User: The target is UPF0352 protein MS1910, from Pasteurellaceae.

Target sequence: MAINSKYQDKQVDEILKDIIEVLEKHKAPVDLSLVVLGNMVTNLLTSSVGANQRTVLAQAFSDALLNSVKTKHH

Starting antibody Fv: VH: QVQLQESGPGLVKPSETLSLTCTVSGFFSIFYFFHWVRQAPGKGLEWLGVIHKSGSTAYNTPFTSRLTISVDTSKNQFSLKLSSVTAADTAVYYCARLELPLDIHWGQGTLVTVSS VL: EIVLTQSPDFQSVTPKEKVTITCRASQSVGKFLHWYQQKPDQSPKLLIKHASTLESGIPSRFSGSGSGTDFTLTINSLEAEDAATYYCQQDGSSSWTFGQGTKLEIK

In silico complex, binder last:
């Protein structure tokens, strides 16, 4: 997903690799993996984001995901 | 370390529009929410509203007919316009950036006086 | 709208004493209740987030507790620099609201 952030790509990639390894360890097919990842995003938003911000952030996140899968990154 | 600075006229005549701009250091992330809060002299804090870089807004109910908050991501700015002001709108106006999950930075505030 | 009611409005306190400030919400806000300190002519400063989590750089004498509708800010051994006005603030609904404030003075 192409989101500008304050974090370095190396830090993001290291965490991403660890998460991928967990999914591979459990042999999670695509549908199970998407369920798990979707639940993780939902839980972060509901536990950590105030009510007037979580819907706006969820929309922005969904838009970024859609853009990433439709187009090549520039 | 992010810095926020409010700017605009310190004196506004009754019935006119109060207009303020907050200039924010650094880029605008989807994880940032930009708030306006005011404080009348000797009184408590009053939330006015919030804007996201997407343009999405929410306003405190008493202000929905008079308040517009806008964002210009190319200038790293968000702005407030409050129409039809009266003496009750005299206050220190603060801008603030909330970075999720809850990292908030405030401007130093600017006093706006509504007077003939 | 969720109304936050603080108690007391004002308190004069001797250094090193324990101070307790309460905040009551008119509806449940879960843990979405935060505490700010404000000194004269300064911006608000976040002390406690999500009811009980101490903000980085805030002295450990500050603590928070509660959930739902009843919340407490505690200063366990008051220092002179703690003279300020304290506000609770909620973001558990579609709008922020602040309590009316509690002013602490040093005797």

Nothing here has been measured, and all structures and effects on binding are a model's predictions.

Numbering each chain sequentially, what happens with aspartate in place of heavy Ser29 and glycine in place of heavy Phe31?

Model: Computed binding is about level, so the parent stays. Asp29 meets target Ser5 and hydrogen-bonds to the target's Lys6 backbone, while glycine gives up the ring's packing against target Ile3 and Leu57. Gain and loss may cancel.

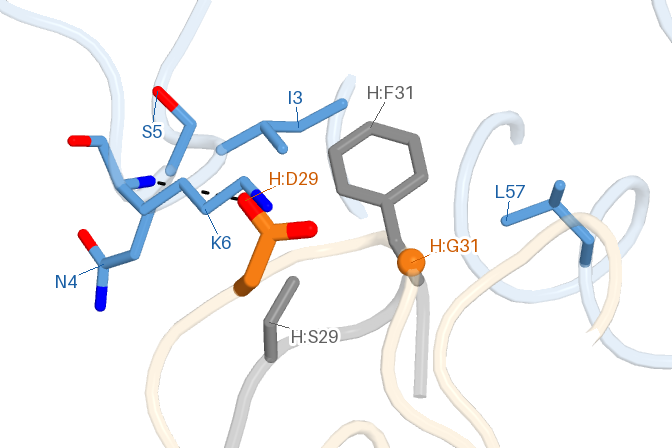
Heavy Asp29 and Gly31 with target Ile3, Ser5, Lys6 and Leu57; old side chains are gray, new ones orange and target residues blue. Each close-up shows one of several predicted models, with close polar atoms joined by dashes; only those that persist from model to model count as bonds in the text.

User: What about tyrosine in place of light Gly92?

Model: The predicted effect is negative. Gly92 only grazes target Ala51, and the mutant has no reliable modelled pose. A ring may fit poorly in this otherwise unchanged loop.

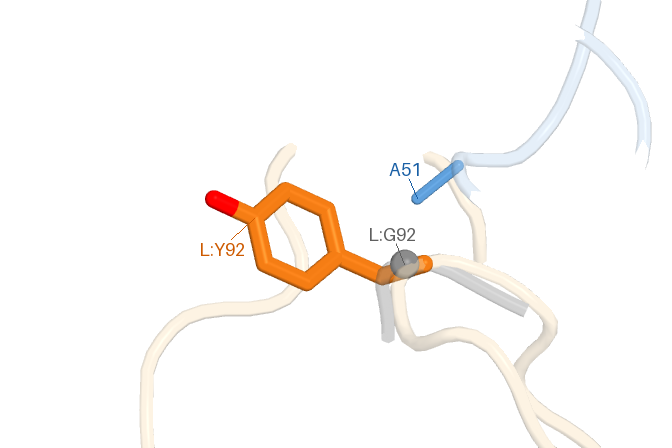
Tyrosine in place of light Gly92, with target Ala51.

User: Leucine in place of heavy Ile30, with serine in place of light Gly92?

Model: This mutant underperforms in silico. Ile30 rests against target Ile3, Leu57 and Ala60, a hydrophobic patch that leucine's different branching might suit less well. With the new pose uncertain, either mutation could be responsible.

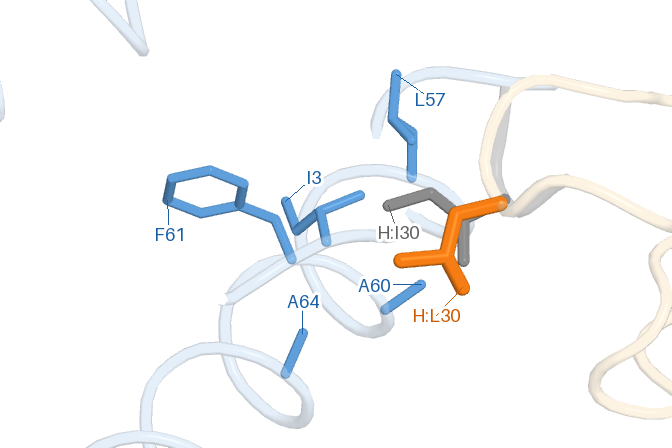
Leucine in place of heavy Ile30, with target Ile3, Leu57 and Ala60.

User: Tyrosine in place of heavy Phe33, and aspartate in place of heavy Leu100?

Model: Computed binding goes down. In the parent, Phe33 lies against target Gln53 and Val56, and Leu100 against target Val49 and Leu57. A hydroxyl or charge could be costly on this largely nonpolar surface, though the mutant's contacts are unclear.

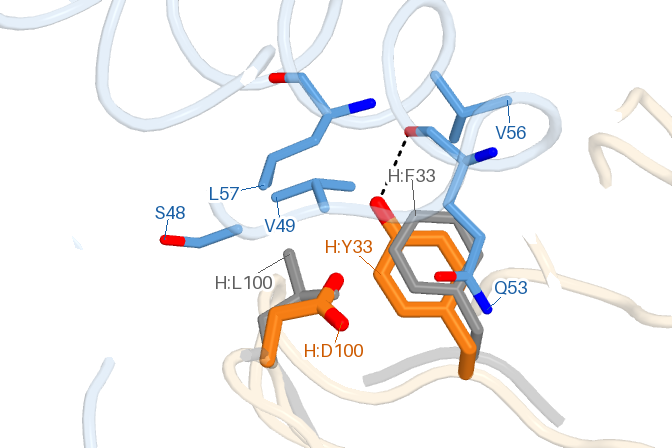
Heavy Tyr33 and Asp100, with target Val49, Gln53, Val56 and Leu57.

User: Tyrosine in place of light Gly92 again, now with aspartate in place of light Trp96?

Model: The predicted effect is roughly neutral, and neither mutation is kept. Tyr92 just brushes target Ala51, while Asp96 hydrogen-bonds to target Asn52, which tryptophan hardly reaches. That bond may offset the cost of tyrosine alone.

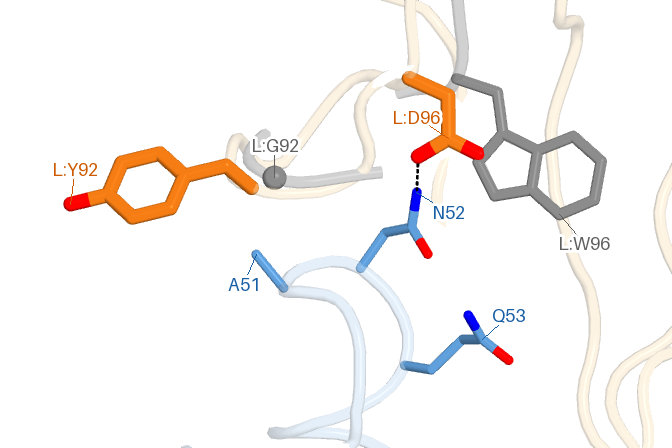
Light Tyr92 and Asp96, with target Ala51, Asn52 and Gln53.

User: How about leucine in place of heavy Phe27 and methionine in place of light Gly92?

Model: The pair is disfavored by the calculation. Phe27 covers target Asn4 and Ser5, perhaps better than a smaller leucine can. However, no dependable pose emerges, and the methionine could equally be at fault.

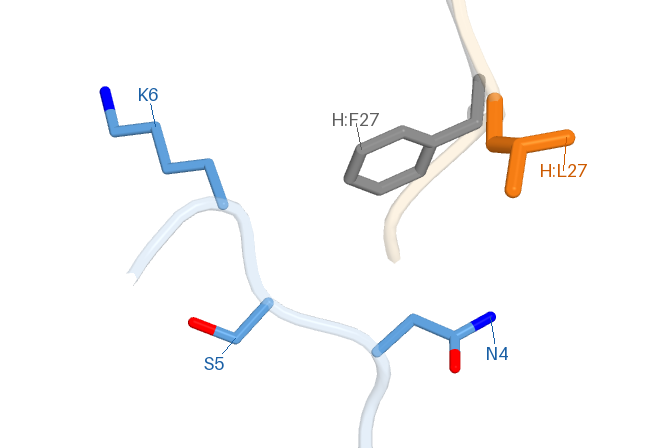
Leucine in place of heavy Phe27, with target Asn4, Ser5 and Lys6.

User: Tryptophan in place of light Gly92, plus tyrosine in place of light Trp96?

Model: Computed binding hardly moves, and the parent remains. The original residues only skim target Ala51, Asn52 and Gln53. The mutant cannot be placed reliably, so contacts do not explain why it is tolerated.

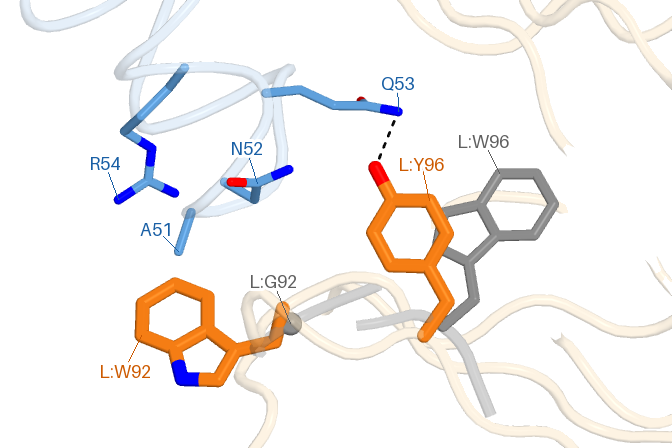
Light Trp92 and Tyr96, with target Ala51 through Arg54.

User: Aspartate in place of heavy Ser29, this time with histidine in place of light Ser94?

Model: The predicted effect is positive, and this mutant becomes the parent. Local contacts explain little: Asp29 grazes target Asn4 as serine does, and His94 retains a backbone hydrogen bond to target Asn52. Elsewhere, heavy His35 gains a hydrogen bond to target Gln53, while heavy Ile30 leaves target Leu57. A shift in seating may help, but neither mutation can be credited alone.

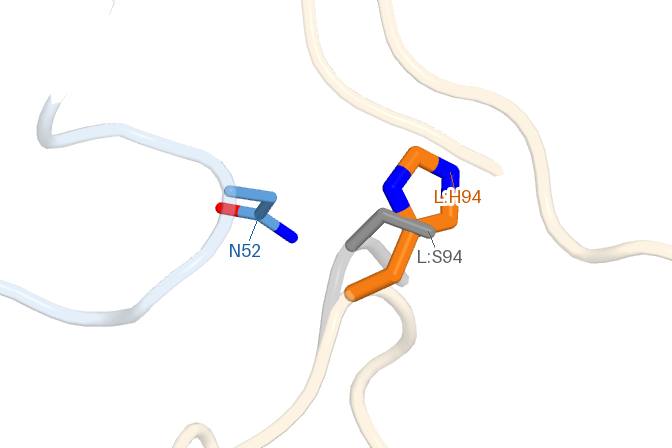
Histidine in place of light Ser94, with target Asn52.

User: Tyrosine in place of both heavy Phe33 and light His94?

Model: This mutant underperforms the new parent in silico. Phe33 sits against target Gln53, Val56 and Leu57, and the His94 backbone bonds to target Asn52; the tyrosines' contacts are uncertain. Both mutants carrying Tyr33 lose ground, suggesting that its hydroxyl is unwelcome, though neither isolates it.

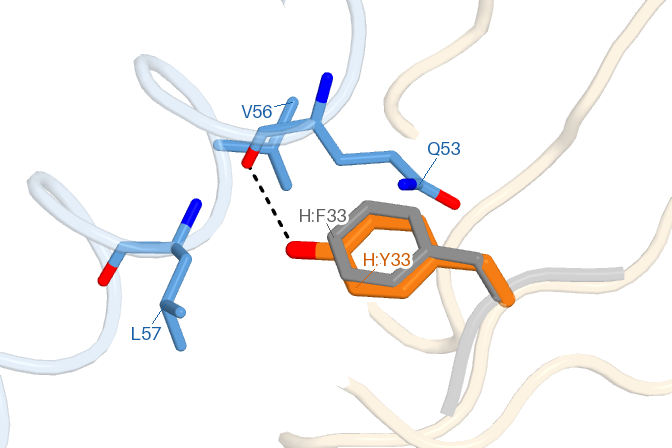
Tyrosine in place of heavy Phe33, with target Gln53, Val56 and Leu57.

User: Aspartate in place of heavy Pro101, and serine in place of light Asp91?

Model: Computed binding goes down sharply. Pro101 contacts target Ser48, while Asp91 lies against target Gly50 and bonds backbone to backbone with target Ala51. The mutant lacks a trustworthy pose, but either mutation might reshape its chain's third binding loop.

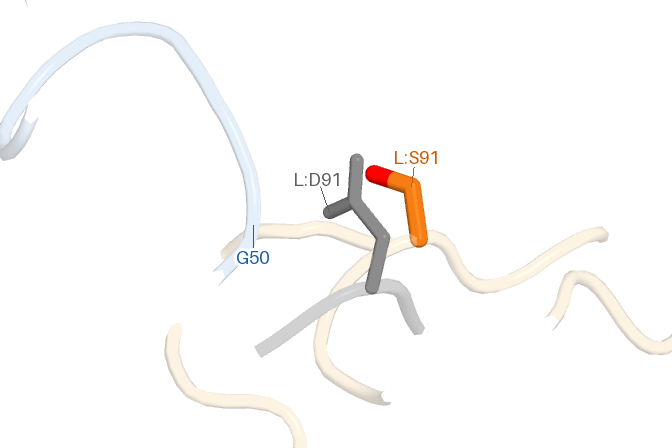
Serine in place of light Asp91, with target Gly50.

User: What does histidine in place of heavy Ser56 do?

Model: It is favored by the calculation and carried forward. Serine, in the second heavy loop, touches target Val56. The longer histidine reaches target Gln59 and Asp63 and hydrogen-bonds to both, which probably explains the gain from this single mutation.

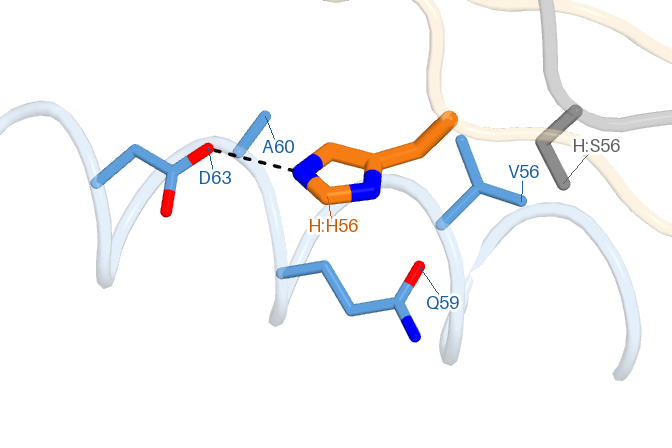
Histidine in place of heavy Ser56, with target Val56, Gln59 and Asp63.

User: And asparagine in place of light Lys31?

Model: Computed binding is essentially unchanged, so lysine stays. Neither residue holds a lasting contact with the target, which may be why losing the charge matters little.

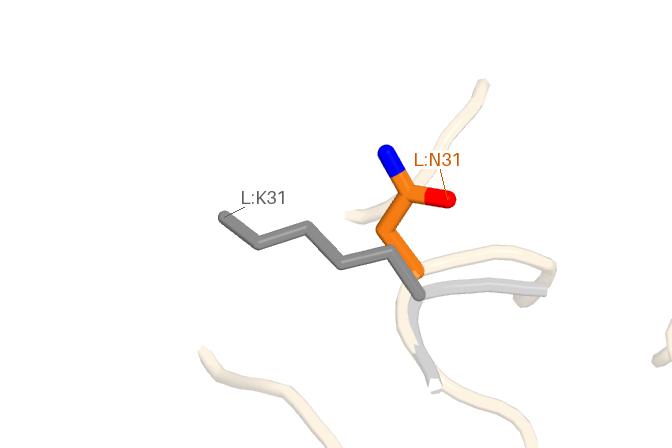
Asparagine in place of light Lys31, with no target residue close enough to draw.

User: Serine in place of light His94, with proline in place of light Ser95?

Model: The predicted effect is negative. Ser94 still hydrogen-bonds to target Asn52, and position 95 remains marginal. However, heavy His35 loses its bond and packing with target Gln53, and heavy Val50 parts from target Asn52. Altering this light loop may disturb how the heavy chain sits.

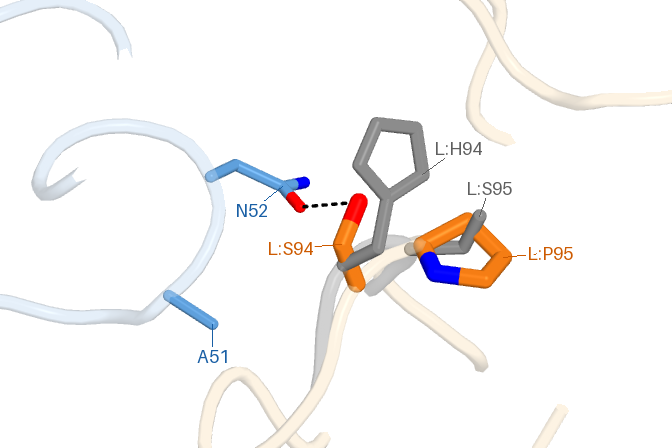
Light Ser94 and Pro95, with target Ala51 and Asn52.

User: Threonine in place of heavy Ala58, and histidine in place of light Trp96?

Model: The calculation disfavors this mutant. Thr58 adds packing and a hydrogen bond to target Asn52, which alanine scarcely reaches, and His96, like tryptophan, makes only glancing contact. Heavy Ile30 and Phe31 also gain packing, but heavy Phe33, His35 and Trp47 lose theirs against target Leu57, Gln53 and Asn52, respectively. Those losses may outweigh the gains.

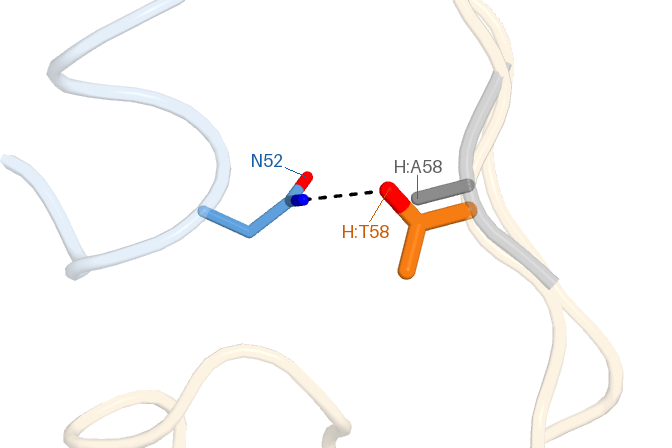
Threonine in place of heavy Ala58 beside target Asn52, with the parent overlaid on the new pose.

User: Phenylalanine in place of heavy Ile30, and aspartate in place of light Ser95?

Model: Computed binding goes up greatly, and both mutations are kept. In the parent, Ile30 rests only on target Ile3. Phe30 spans target Ile3, Leu57, Ala60 and Phe61, and bonds backbone to backbone with target Asn4; heavy Phe31 also regains target Leu57. Asp95 gives up serine's faint touch on target Asn52. Fuller coverage of the hydrophobic patch is the likelier cause, although the mutations are never separated.

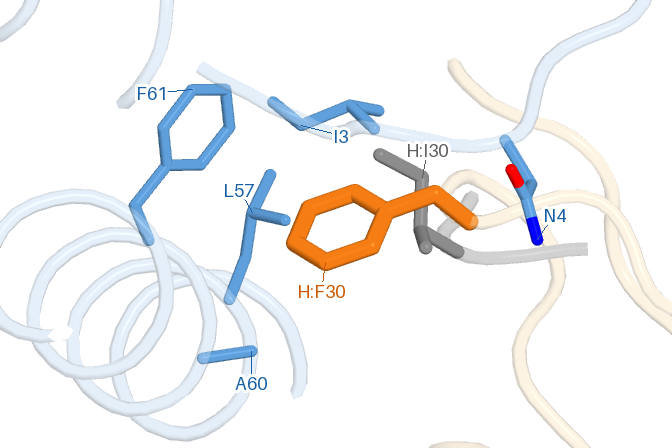
Phenylalanine in place of heavy Ile30, with target Ile3, Asn4, Leu57, Ala60 and Phe61.

User: Which design comes out best overall?

Model: That last mutant, which far outperforms the start in silico and has a confidently predicted interface. It carries heavy Asp29, Phe30 and His56, and light His94 and Asp95.

Final sequence: VH: QVQLQESGPGLVKPSETLSLTCTVSGFFDFFYFFHWVRQAPGKGLEWLGVIHKSGHTAYNTPFTSRLTISVDTSKNQFSLKLSSVTAADTAVYYCARLELPLDIHWGQGTLVTVSS VL: EIVLTQSPDFQSVTPKEKVTITCRASQSVGKFLHWYQQKPDQSPKLLIKHASTLESGIPSRFSGSGSGTDFTLTINSLEAEDAATYYCQQDGSHDWTFGQGTKLEIK

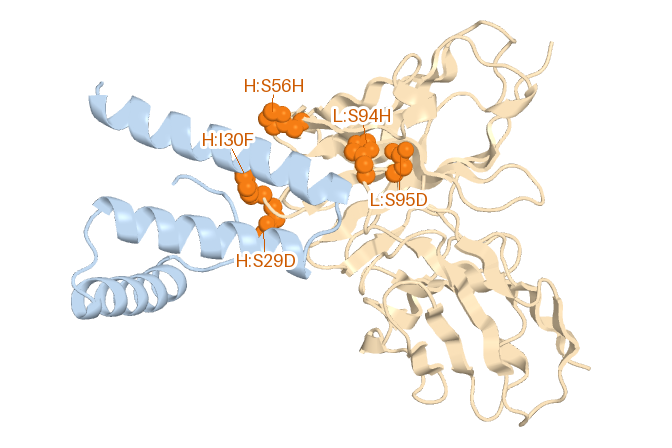
The final complex, with the target pale blue, the binder pale orange and mutated side chains as orange spheres.

User: What does this target want from a binder?

Model: The predictions favor nonpolar rings at heavy 30, 31 and 33, covering target Ile3 and the helix face bearing Val56, Leu57, Ala60 and Phe61. Heavy Phe27 covers target Asn4 and Ser5, while heavy Leu100 and light Phe32 meet target Val49.

Around that core, they favor polar partners: heavy His56 for target Gln59 and Asp63, heavy His35 for target Gln53, and acidic heavy Asp29 and Glu99 for the backbone and charge of target Lys6, respectively. Light Asp91 and His94 offer backbone hydrogen bonds to target Ala51 and Asn52.

The calculation disfavors tyrosine alone at light 92. Paired mutations suggest, less firmly, avoiding leucine at heavy 27 or 30, tyrosine at heavy 33, aspartate at heavy 100 or 101, serine at light 91 and proline at light 95. A new hydrogen bond seems most useful when the surrounding packing largely survives.